Swaps in a nanobody against thioredoxin

The starting design is a 118-residue nanobody modelled against thioredoxin from an Alphaproteobacteria bacterium. All structures and outcomes here are model-based predictions, untested by experiment.

Target sequence: MKVINDGEFAAEIQNSDVPVLVDFFAEWCSPCRQLTPVLEEVSNELGGKLKVVKMNIDDSPETPTNFGVRGIPTLIMFKNGEAVATHTGAMTKSKLTAWLNEQLD

Starting design: EVQLVESGGGLVQPGGSLRLSCAASGYTFSRLDMGWYRQAPGKGREFVAAIFYDGGTLYADSVKGRFTISRDNSKNTVYLQMNSLRAEDTAVYYCAALISTYASEIYWGQGTQVTVSS

Structure prediction before any mutation:
Amino acid sequence: MKVINDGEFAAEIQNSDVPVLVDFFAEWCSPCRQLTPVLEEVSNELGGKLKVVKMNIDDSPETPTNFGVRGIPTLIMFKNGEAVATHTGAMTKSKLTAWLNEQLD
Amino acid sequence: EVQLVESGGGLVQPGGSLRLSCAASGYTFSRLDMGWYRQAPGKGREFVAAIFYDGGTLYADSVKGRFTISRDNSKNTVYLQMNSLRAEDTAVYYCAALISTYASEIYWGQGTQVTVSS
């Protein structure tokens, strides 16, 4: 999964033909580390229906501030350049898949 | 909820040392991931060091070899030993915490000033 920074964010969201899921994380965040392999599995299973990117809040503080991210991990789904759904917390694969399917409908 | 109180800041000459402390309360300390951040005047807050609930450590490249993070679970306290201090280390240092078992808001202390000046 690609890690993007504050400078790349707008282009990654605006230039995508599919919804973009952004995972806001920090390297010292234990539940963030637990979420990463779950995201990889679900991203692979969804194929080209969803683009998944990560943002390190320590390297790229502007974007999480602009979207009100106060806890991690936080997932925000973007469609057509707009934030449409937010979830804070690690999830099991089945819960993540269900949540994503609700947003991709 | 998680409350963090920093201490140990002060004025020190270049090449000197300081030890910062952060006392935590309001949650089981042994289940907290703990970190230190700093903010120099006119700059954003930057990561310095972290210690996981199980003792693993991470350091920013700018402080590796000079700073050491440690924790004492019996005292609910995390420490930052800062050696070989430089003028560019001048900042307000903030303690931070995350609950290691589930997502949480990042909890912040109020900060302690470190000034490295002749």

Numbering runs sequentially along each chain, not by an antibody scheme. The binder surrounds target W28 with D33 of CDR1, framework residues Y37 and F47, A50, F52 and L58 of CDR2, and A96 and L98 of CDR3. Binder D33 hydrogen-bonds to target S30, and Y37 to target W28 and D58. Further along CDR3, S104 pairs its backbone with that of target I72, and E105 forms a salt bridge with target R70. Each design makes swaps in the incumbent, the best binder so far.

1. Binder L98 rests against target W28, C29 and I72, while I106 grazes target I57, R70 and I72. In which direction do L98->E and I106->L shift affinity?

Prediction: Downward; affinity likely drops sharply. The binder cannot be placed with confidence, so its new contacts are unknown. Burying a charge among nonpolar side chains is a plausible cause, though the swap at 106 may contribute.

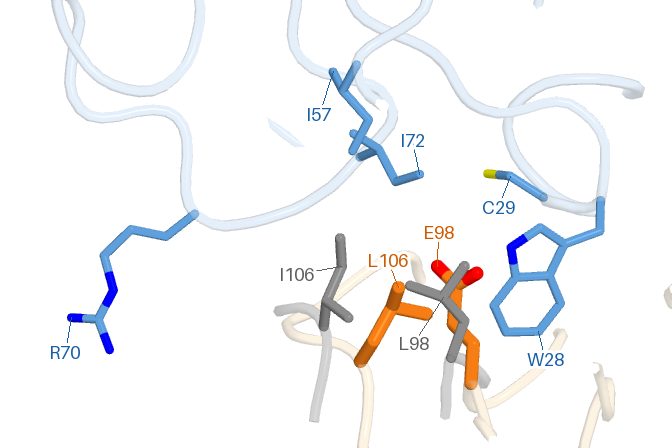
L98->E and I106->L near target W28, C29, R70 and I72, with old side chains gray, new ones orange and target residues blue. The close-ups each come from a single predicted structure, whose polar contacts are dashed; the description keeps to bonds found in a majority of the models.

2. In CDR2, binder A50 lies against target W28, and Y53 brushes target S30. Is the design with A50->I and Y53->W affinity-enhancing, affinity-reducing or neutral?

Prediction: Strongly affinity-reducing in the model, with no reliable binding arrangement. Branched isoleucine may need more room than alanine occupies beside target W28.

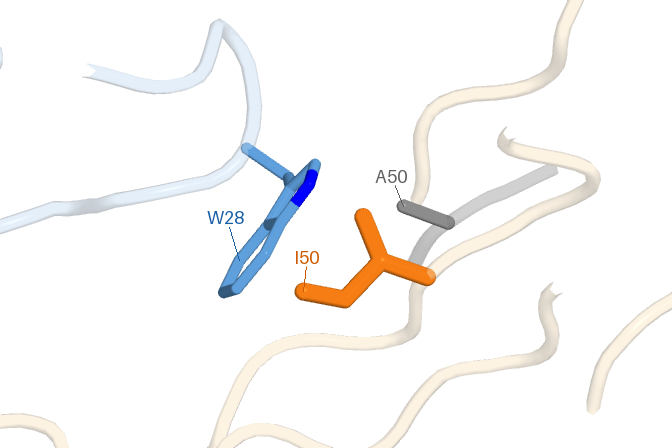
A50->I beside target W28.

3. Binder D33 touches target W28 and hydrogen-bonds to the side chain and backbone of target S30; binder L98 meets target W28, C29 and I72. If the binder carried D33->N and L98->V, would binding get stronger?

Prediction: No, it would be expected to weaken greatly. No trustworthy complex emerges. Asparagine gives up a charged hydrogen-bond acceptor and valine shortens the hydrophobic reach, so either could be responsible.

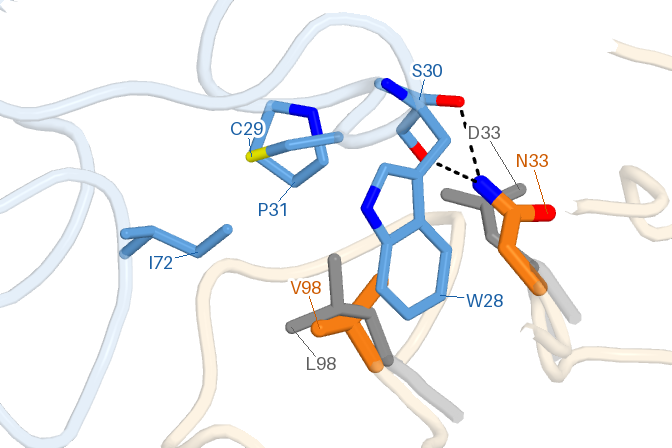
D33->N and L98->V near target W28, C29, S30 and I72.

4. Binder G35 in CDR1 makes only glancing contact with target W28, as does I99 in CDR3 with target P31. What do G35->Y and I99->V do to affinity?

Prediction: They likely reduce it severely, and the binder's placement becomes uncertain. Trimming isoleucine is a small change, so suspicion falls more on tyrosine, whose ring could fill space that glycine leaves for target W28.

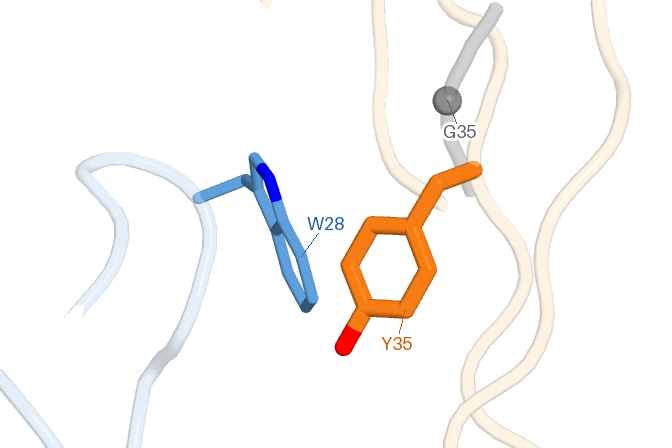
G35->Y beside target W28.

5. Binder F52 leans on target W28 and R33, while G35 just reaches target W28. Which way do G35->D and F52->L move affinity?

Prediction: Downward; affinity likely drops. The binder sits differently, with D35 forming a salt bridge to target K95 and L52 finding no lasting contact. A charge at 35 may be unwelcome beside the tryptophan, favoring an arrangement that offers it a partner.

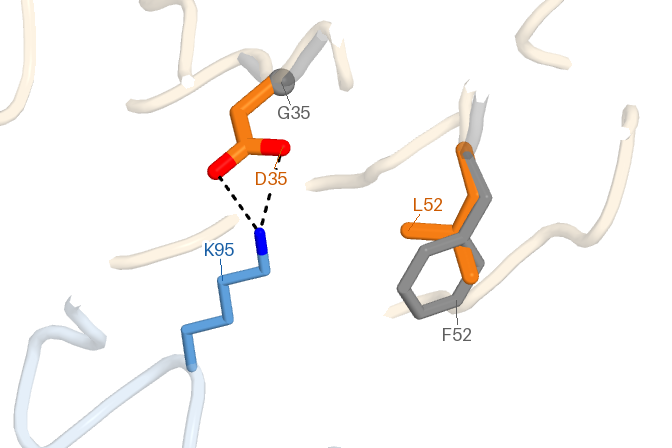
G35->D and F52->L with target K95, the old binder laid onto the new pose.

6. Binder A50 touches target W28, and A103 in CDR3 touches T88 on a target strand. How should the design with A50->W and A103->L be classified?

Prediction: Strongly affinity-reducing, as computed, with no dependable pose. Both designs that enlarge position 50 fare badly, which suggests crowding at target W28, although each carries a second swap.

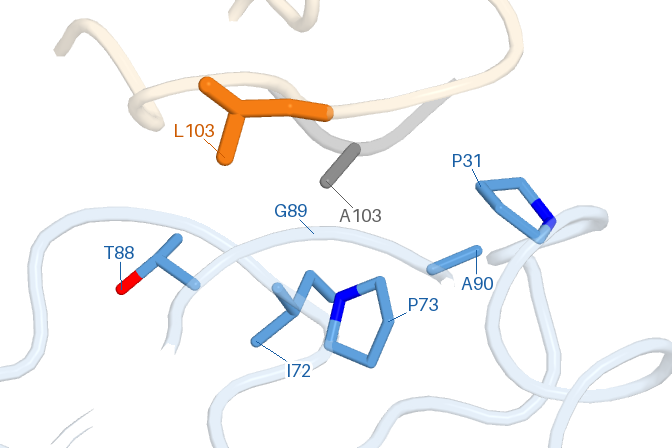
A103->L near target I72, P73, T88 and A90.

7. Binder F52 contacts target W28 and R33, and S100 in CDR3 skims target S30, P31 and Q34. Would F52->I and S100->T strengthen binding?

Prediction: Yes, modelled binding gets stronger, and this design becomes the incumbent. Binder I52 keeps the contact with target W28, and T100 settles against target S30. Elsewhere, binder Y102 gains target A90, while A103 leaves target T88 and E105 loses its salt bridge to target R70. The branched side chains may fit more snugly, but neither can be credited alone.

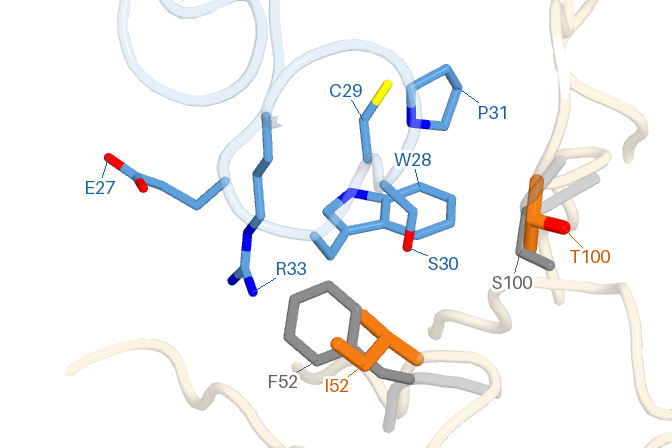
F52->I and S100->T near target W28, S30, P31 and R33.

8. In this incumbent, M34 of CDR1 scarcely meets target W28, and S104 only brushes target G71, I72 and T88. What do M34->I and S104->H do to affinity?

Prediction: They likely leave it about the same, and neither is kept. Binder I34 stays marginal, H104 makes a backbone hydrogen bond with target I72 and rests on target T88, and D33 adds packing against target S30. These contacts do not explain why nothing is gained.

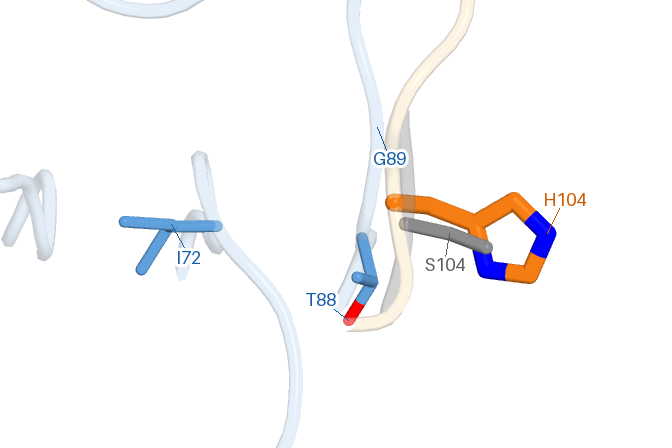
S104->H near target I72, T88 and G89.

9. In CDR3, binder A96 sits against target W28 and T100 against target S30. In which direction do A96->V and T100->I shift affinity?

Prediction: Upward; affinity likely rises, and both swaps join the incumbent. Each residue keeps its partner, and binder L98 now also reaches target P31. The added nonpolar bulk at either position may fill small gaps around the tryptophan and the neighboring helix.

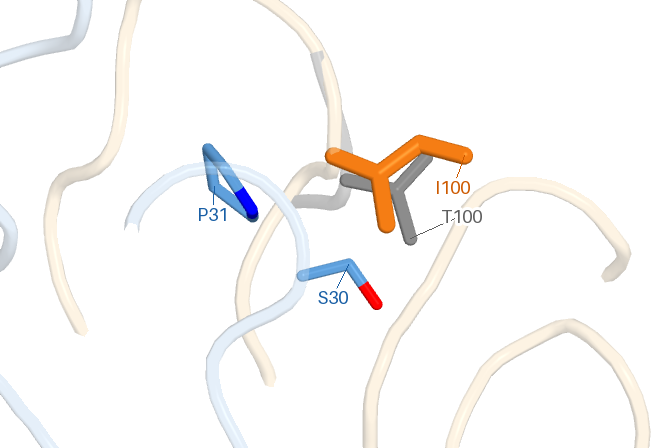
T100->I beside target S30 and P31.

10. Binder D33 lies against target W28 and S30, hydrogen-bonding to the latter, and binder Y53 now rests on that serine too. Is the design with D33->N and Y53->I affinity-enhancing, affinity-reducing or neutral?

Prediction: Strongly affinity-reducing in the model. Binder N33 still bonds to the side chain of target S30, but its backbone partner switches to target W28. Binder I53 has no stable contact, and L98 loses target P31. Aspartate may anchor the start of the target helix better, though the lost tyrosine could also matter.

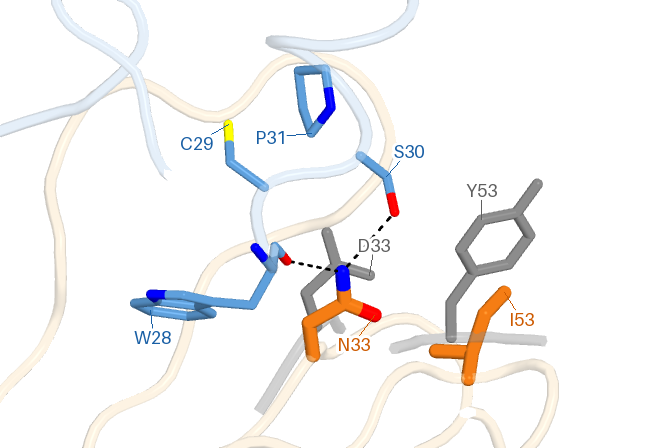
D33->N and Y53->I near target W28, S30 and P31.

11. Binder D33 holds target S30 by hydrogen bonds, while S104 now nestles against target I72 and bonds to its backbone through both backbone and hydroxyl. With D33->E and S104->A, would binding get stronger?

Prediction: No, it would likely weaken instead. Binder E33 keeps the bonds to target S30, and A104 keeps the backbone pairing but lacks the hydroxyl bond. Binder L98 loses target P31, and I100 loses target S30. The missing hydroxyl may be the cost, or the longer glutamate may nudge CDR3 away.

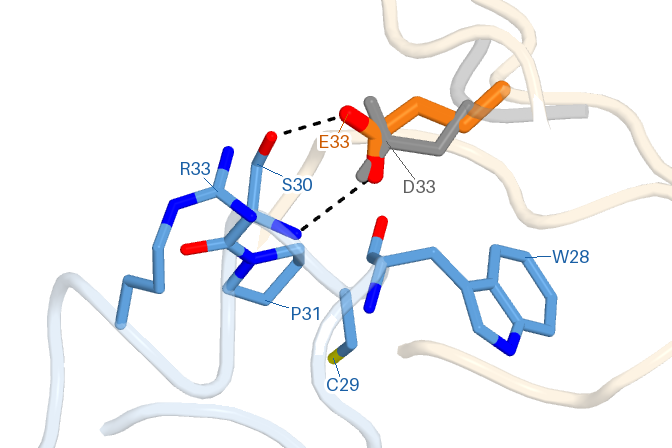
D33->E near target W28, S30, P31 and R33.

12. Binder I52 presses on target W28, while I106 touches target I72 and pairs its backbone with that of target R70. What do I52->D and I106->Y do to affinity?

Prediction: They are expected to reduce it greatly. Binder D52 trades target W28 for a salt bridge with target R33. Binder Y106 contacts target I57 and I72 but loses the backbone bond. The new charge pair apparently cannot make up for these losses.

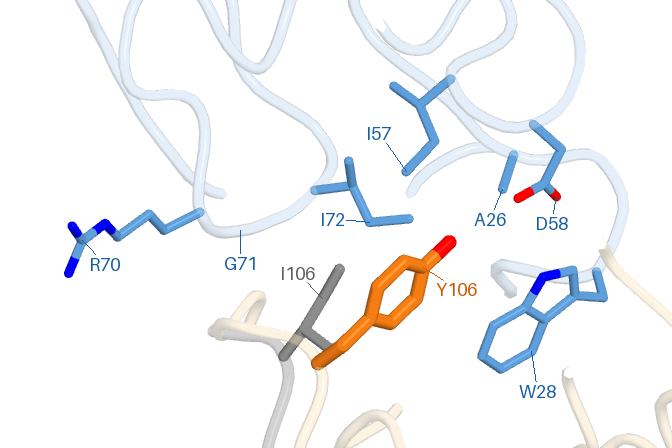
I106->Y near target I57, R70 and I72.

13. Binder L98 fits against target W28, C29, P31 and I72, and I100 against target S30. Which way do L98->M and I100->S move affinity?

Prediction: Downward; affinity likely falls steeply. Binder M98 loses target P31 while keeping the other partners, and S100 only grazes target S30, P31 and Q34. Flexible methionine and small, polar serine probably cover the start of the helix less well.

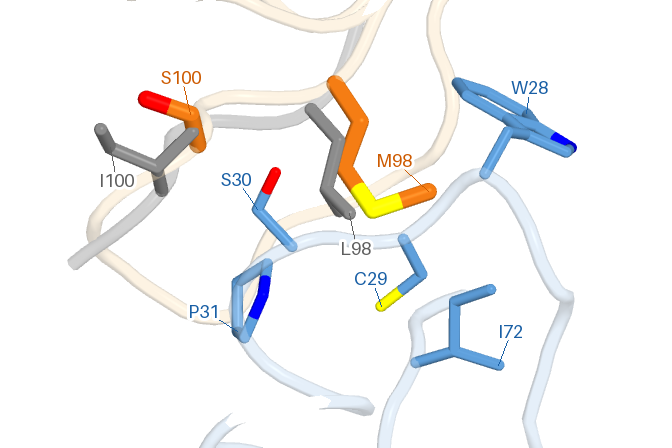
L98->M and I100->S near target W28, S30, P31 and I72.

14. In CDR2, binder Y53 rests on target S30, and L58 on target E27 and W28. How should the design with Y53->W and L58->Y be classified?

Prediction: About neutral for computed affinity, so the incumbent stays. Binder Y58 keeps both partners and adds a hydrogen bond to target R33, but W53 hardly reaches target S30 and V96 loses target W28. Gains and losses may cancel. Since W53 is tolerated here, A50->I looks the likelier culprit in design 2.

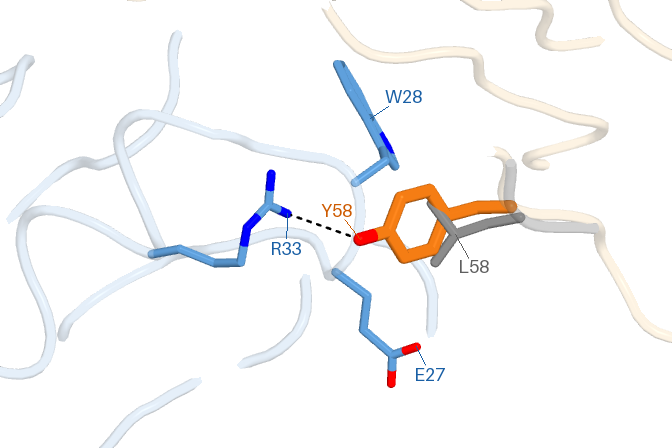
L58->Y near target E27, W28 and R33.

15. Binder D33 touches target W28 and bonds to target S30, while L98 spans target W28, C29, P31 and I72. Would D33->E and L98->I strengthen binding?

Prediction: No, modelled binding weakens. Binder E33 keeps its hydrogen bonds but leaves target W28, and I98 loses target P31 and I72. Binder I52 and I100 also lose their packing. Charge and hydrophobicity are preserved, so side-chain length and branching seem to matter.

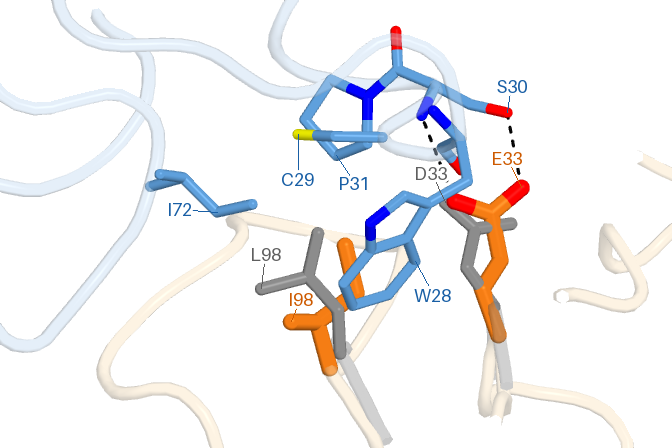
D33->E and L98->I near target W28, S30, P31 and I72.

16. Binder D33 hydrogen-bonds to target S30, and I106 lies on target I72 with a backbone bond to target R70. What do D33->H and I106->L do to affinity?

Prediction: They likely reduce it drastically, leaving no credible pose to inspect. Bulkier, mostly uncharged histidine probably cannot stand in for aspartate, although L106, also present in design 1, may share the blame.

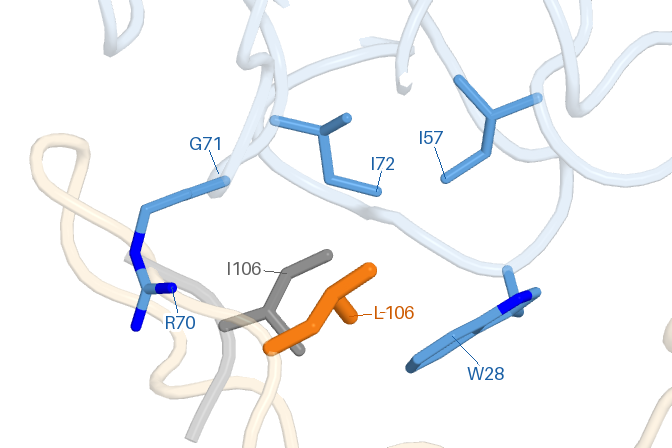
I106->L near target I57, R70 and I72.

The best overall is design 9, which carries F52->I, A96->V and S100->I, the last by way of threonine. It is predicted to be far better than the start, and its interface is modelled with confidence.

Final design: EVQLVESGGGLVQPGGSLRLSCAASGYTFSRLDMGWYRQAPGKGREFVAAIIYDGGTLYADSVKGRFTISRDNSKNTVYLQMNSLRAEDTAVYYCVALIITYASEIYWGQGTQVTVSS

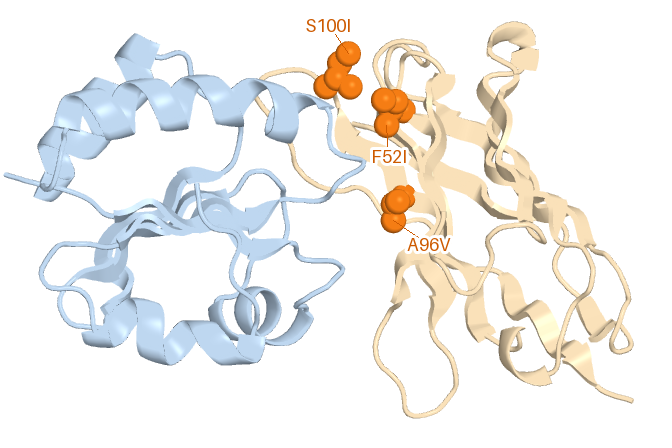
The final complex, with the target pale blue, the binder pale orange and side chains that differ from the start as orange spheres.

The predictions favor a close, largely nonpolar pocket around target W28: small G35 and A50 on the binder, branched I52 and V96, and leucine at 98, which also reaches target C29, P31 and I72. Binder Y37 and F47 complete the pocket and contact target D58, though neither is varied. At target S30, the preference is for aspartate at binder position 33 and a hydrophobic residue such as isoleucine at 100. Binder S104 and I106 add backbone pairing with target I72 and R70, while positions 34, 53, 58 and 104 appear to allow some variation.

Because the swaps come in pairs, these preferences are inferences. The predictions argue against bulk at binder positions 35 and 50, new charges in the pocket, and even conservative replacement of D33 or L98. They also disfavor giving up packing on target W28 to gain a salt bridge.